Mutations in a minibinder against RelE

The target was the RelE protein from an unclassified Candidatus Peregrinibacteria, possibly a single domain of it, and the starting design was a helical minibinder of 94 residues. Every statement about binding here was inferred from predicted structures, and nothing was measured.

Target: MYKIIILKHAQKEASTLPQKDQKRISVAITSLATDPFRGKQMHGDYKGVWTIRVWPYRIMYRIEKEMVTVIVLRVGHRKDVYR

Starting design: MTKEELKEKLEDYLMNSPEIFSKKDRINFAGELHEVVKKDPSELAKKFTKQYRKFKEVAKRSKNKSGEEAHSLFSDAEDDLLDVLEEFYDELSQ

The binder sat on a basic face of RelE using helices 1 and 4. E11, L14 and M15 of helix 1 and Y89 of helix 4 gathered around target W55. Along helix 4, D79, D83, E86 and D90 formed salt bridges with a patch made of target K40, R53, R58 and R78. In the loop after helix 1, E19 paired with target R38. Each mutant was built on the running best and compared with it, and all mutations were in the binder.

1. The first mutant combined M15W, E19Q and L82F. M15 had rested against target R24 and W55, E19 had paired with R38, and L82 on helix 4 had leaned on R53. Predicted affinity decreased. The binder shifted, with W15 touching target K20, R24 and W55, and F82 staying on R53. Q19 found no lasting partner. Losing the charge at 19 may have outweighed the new packing, though the mutations were not separated.

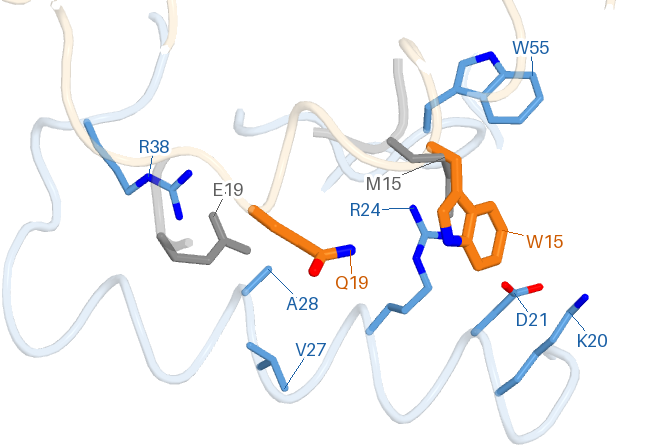
M15W and E19Q near target K20, R24, R38 and W55, with old side chains in gray, new ones in orange and target residues in blue. The close-ups each come from a single predicted structure, whose polar contacts are dashed; a bond that most other predictions lack is treated as absent in the text.

2. M15D, D79H and D90E came next. M15 had touched target R24 and W55, D79 had bridged K40 and R53 and hydrogen-bonded to the R53 backbone, and D90 had paired with R78. Computed binding went down sharply. No reliable placement of the binder emerged, so there were no contacts to read. Putting a charge beside W55 and removing an acid from the basic patch were both plausible causes.

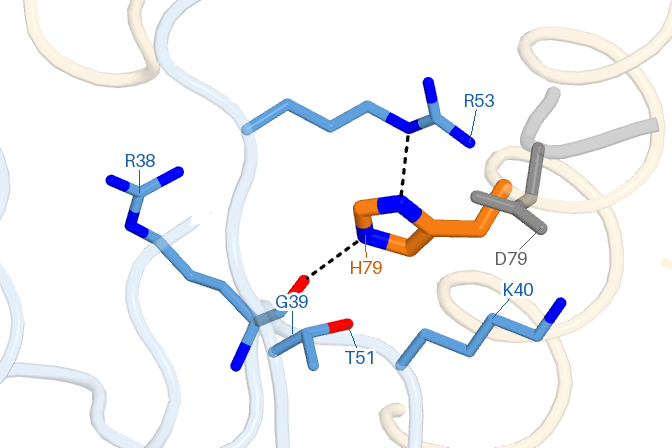
D79H with target R38, K40 and R53.

3. S72Q lengthened a helix 4 residue that had made no persistent contact with RelE. The mutation was expected to help. Q72 just grazed target F37, and binder E19 gained packing on A28. The longer side chain may have extended the edge of the interface, but so light a touch explained little. This mutant became the running best.

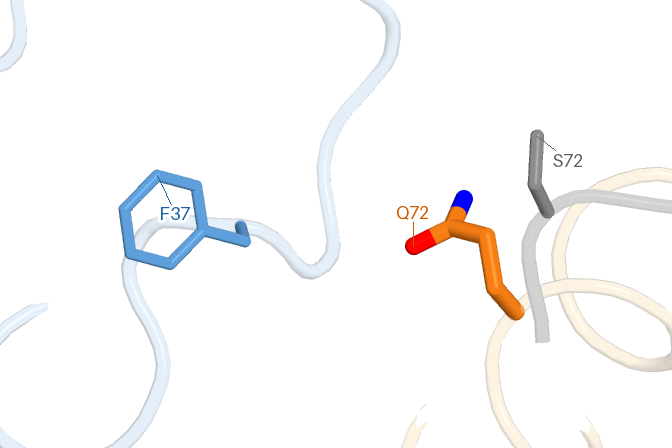
S72Q beside target F37.

4. L14E, D83E and E86D were made together. L14 had lain against target W55, D83 had bridged K40 and R53, and E86 had bridged R53 and R58 while touching W55 and R78. Predicted affinity fell steeply. The binder moved: E14 paired with target R24, and binder E11 and M15 left W55. E83 only brushed R53, and D86 paired with R53 and R78 but missed R58. Both the nonpolar cover on W55 and the reach of the acids may have mattered.

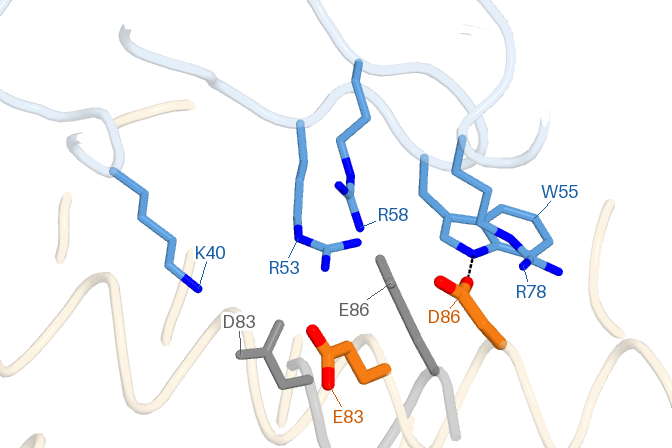
E86D and D83E among target K40, R53, W55, R58 and R78.

5. M15Y put an aromatic ring in place of the methionine that touched target R24 and W55. It was predicted to be deleterious. Y15 packed on R24 and made a backbone hydrogen bond with it, but lost W55. Binder D83 also lost its bridge to K40. The rigid ring probably fitted against the tryptophan less well than a flexible aliphatic chain.

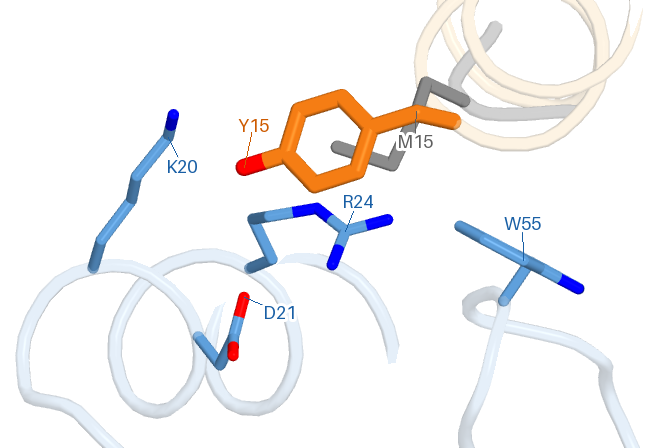
M15Y near target R24 and W55.

6. This mutant carried P18L, E19Y and H71R. Loop residue P18 had skimmed target R38, E19 had bridged R38 and touched V27 and A28, and H71 on helix 4 had lacked a partner. The set was predicted to be neutral. Y19 lay against A28 and R38 without the salt bridge, while L18 and R71 made no lasting contact. Gains and losses may have cancelled, and the running best stayed.

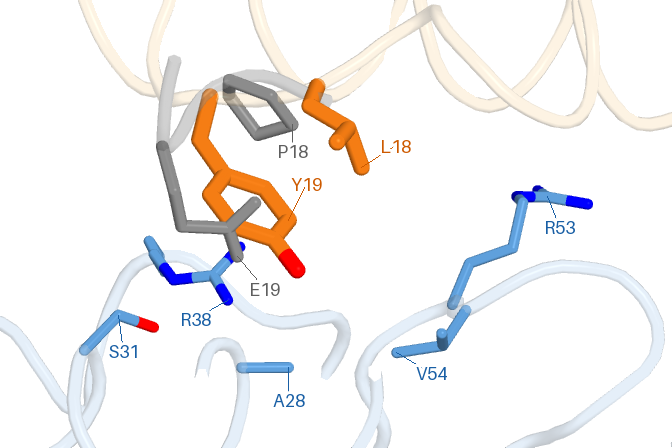
E19Y and P18L near target A28, S31 and R38, with the old binder superimposed on the new pose.

7. P18L was paired with D83E, changing the proline that skimmed target R38 and the aspartate that bridged K40 and R53. The pair was expected to reduce affinity. L18 had no stable contact, and binder E19 came away from V27 and A28. As in mutant 4, E83 merely brushed R53. That repeat suggested the shorter acid placed its charge better, although D83E was never tried alone.

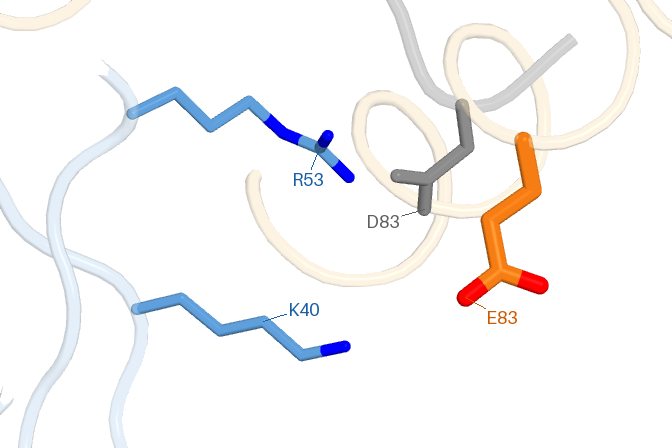
D83E with target K40 and R53.

8. M15L exchanged the methionine on target R24 and W55 for a branched side chain. Computed binding went down. L15 kept W55 but no longer reached R24, and the bridge from binder D83 to K40 was lost. In this background, the extra reach of methionine appeared useful.

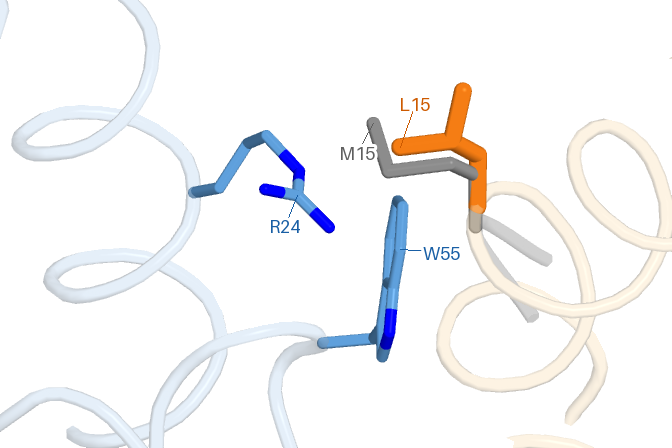
M15L beside target R24 and W55.

9. H71R and S75L altered helix 4 positions that had no regular contact with the target. Predicted affinity increased. R71 formed a salt bridge with target D35, L75 lay against R38, and binder Q72 gained a hydrogen bond to the F37 backbone. Together they seemed to fasten this end of the helix to the target loop. R71 had found no partner in mutant 6, so its bridge probably depended on its surroundings. Both mutations entered the running best.

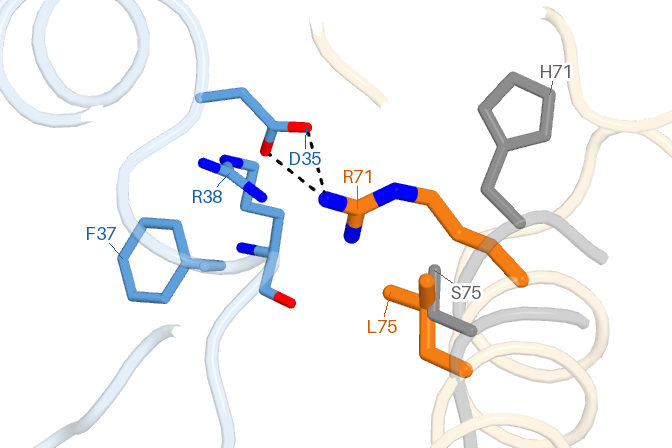
H71R and S75L with target D35, F37 and R38.

10. M15L was combined with N16I and Y89H. M15 had touched target R24 and W55, loop residue N16 had no consistent partner, and Y89 had rested on W55. The combination was expected to enhance affinity. L15 and H89 both packed on W55, while I16 stayed out of the interface. The contacts did not explain the gain. Since M15L alone had been unfavorable, its companions or the changed background presumably made the difference. All three were carried forward.

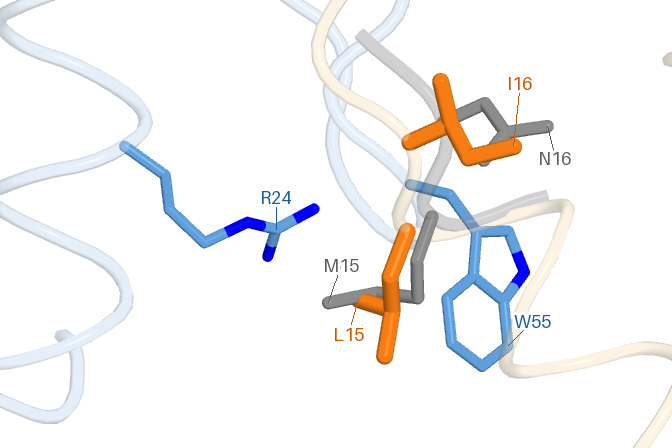
M15L and N16I near target R24 and W55.

11. E19Y was tried alone. By then E19 touched target V27, A28 and S31 as well as bridging R38. The mutation was expected to hurt. Y19 packed on A28, S31 and R38 and hydrogen-bonded to the R53 backbone. These contacts apparently did not repay the lost charge pair and V27 packing in this background.

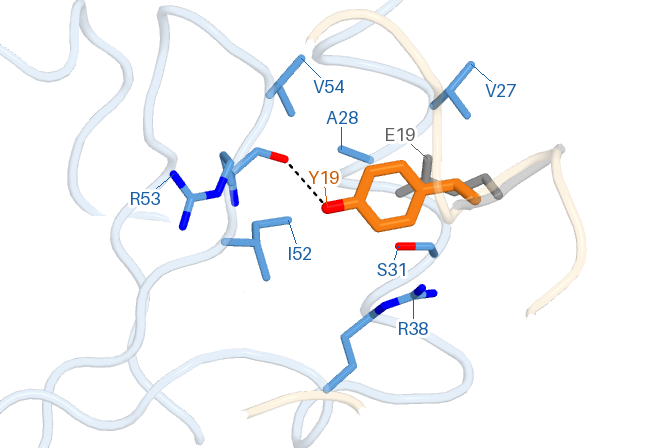
E19Y among target V27, A28, S31, R38 and R53.

12. F21L, R71T and H89R were introduced together. Loop residue F21 had no persistent contact, R71 had paired with target D35, and H89 had rested on W55. Computed binding dropped markedly. Neither L21 nor T71 engaged RelE, and R89 stayed on W55 while binder D90 lost a bridge to K79. Removing the D35 pair and adding positive charge near the basic patch could each have contributed.

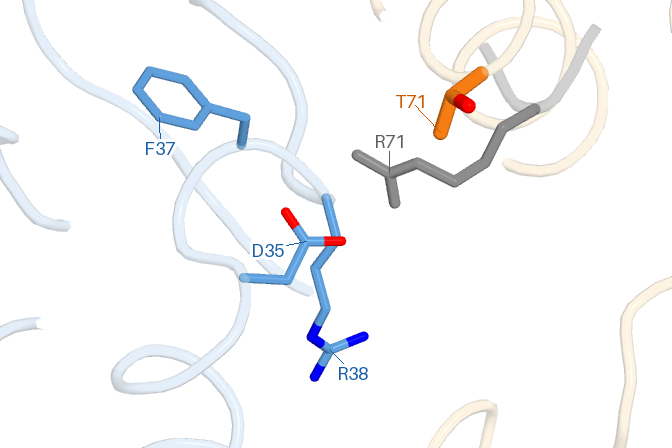
R71T with target D35, F37 and R38.

13. E19Y was joined by E87D. E19 had held target R38 and touched V27, A28 and S31, whereas E87 on helix 4 had been unpaired. The mutant was predicted to be strongly deleterious. D87 gained a salt bridge to R78, but Y19 could only pack against R38, and binder Q72 lost its hydrogen bond to F37. Another acid at R78 seemed no substitute for those interactions.

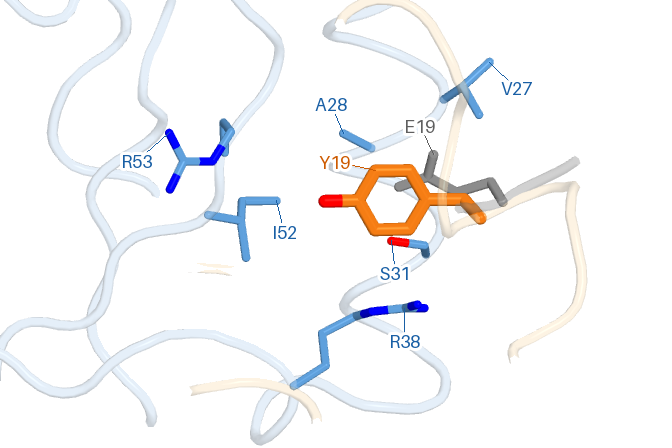
E19Y near target V27, A28, S31 and R38.

14. This mutant combined E19Y, at the glutamate paired with target R38, and S93V, at a serine near the end of helix 4 with no regular partner. Predicted affinity decreased greatly. Y19 turned toward target R24, V27 and A28, hydrogen-bonding to the R24 backbone and leaving R38. V93 stayed clear of RelE. The varying placement of tyrosine across mutants suggested it had no settled site, though the contacts did not explain the size of this loss.

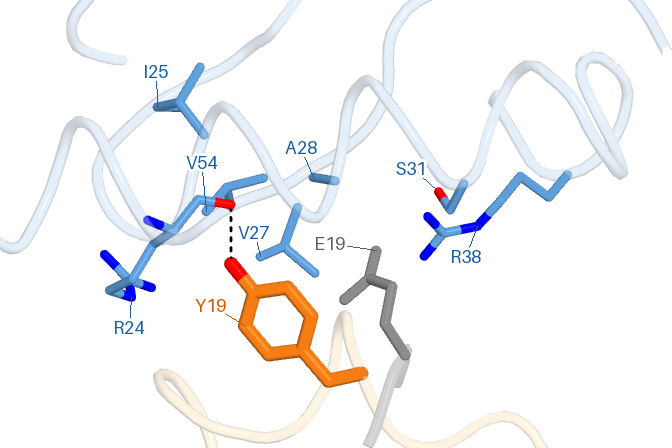
E19Y with target R24, V27, A28 and R38.

15. K60E reversed a charge on helix 3, where the lysine had no stable contact with RelE. Computed binding was essentially unchanged. E60 made no contact either, so extra negative charge away from the interface appeared to offer little. It was not kept.

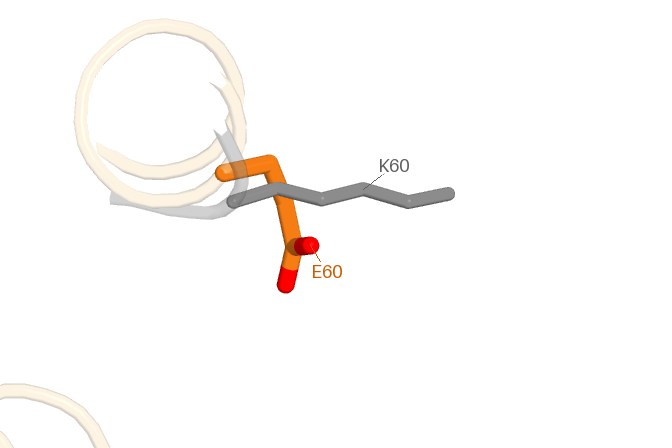
K60E, with no target residue close enough to be drawn.

16. E11N and L82I changed residues that had packed on target W55 and R53, respectively. The pair was expected to hurt considerably. N11 hardly reached W55, while I82 remained on R53. Binder R71 traded its D35 bridge for contacts with F37 and R38, and E19 left V27 and A28. The shorter chain at 11 or the altered branching at 82 may have unsettled the wider interface.

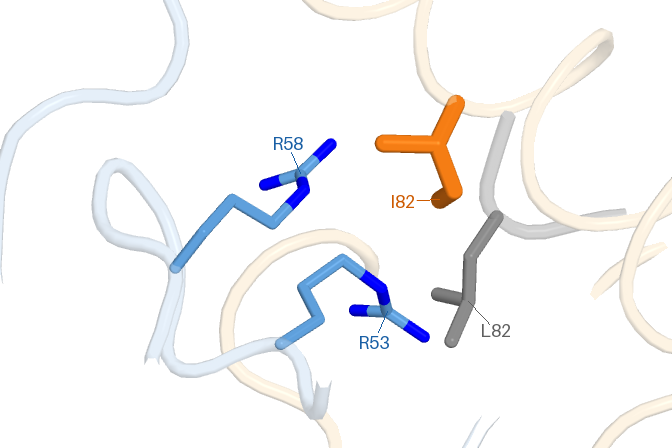
L82I beside target R53 and R58.

The best design overall was mutant 10, carrying M15L, N16I, H71R, S72Q, S75L and Y89H. Its interface was modelled with confidence, and its predicted binding was far better than that of the start.

Final design: MTKEELKEKLEDYLLISPEIFSKKDRINFAGELHEVVKKDPSELAKKFTKQYRKFKEVAKRSKNKSGEEARQLFLDAEDDLLDVLEEFHDELSQ

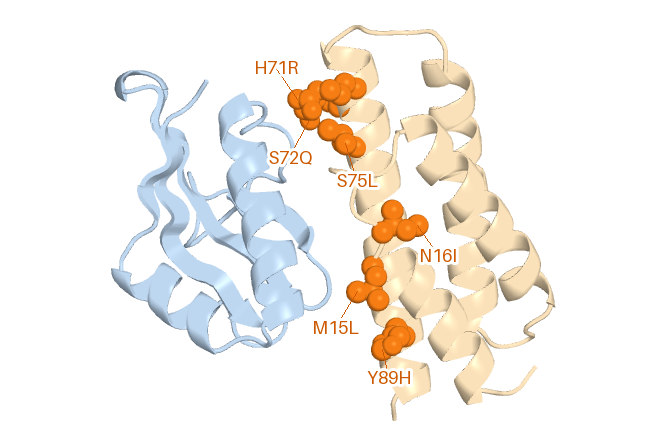
The whole final complex, with the target in pale blue, the binder in pale orange and side chains that differ from the start as orange spheres.

The predictions favored a binder that surrounded target W55 and met the nearby basic residues with well-placed acids. Around W55, that meant a long side chain such as glutamate at binder position 11, aliphatic residues at 14 and 15, and a ring at 89. On helix 4, D79, D83, E86 and D90 served target K40, R53, R58, R78 and K79, with L82 lying against R53. Glutamate at 19 suited target R38, while R71 and Q72 engaged D35 and the F37 backbone. L75 arrived with R71, but its own contact did not persist in the final model.

The predictions argued against tyrosine at 15 or 19. With less certainty, because these mutations came in groups, they also disfavored acids at 14 or 15, losing the charge at 71 or 79, shortening residue 11, and swapping aspartate and glutamate at 83 and 86.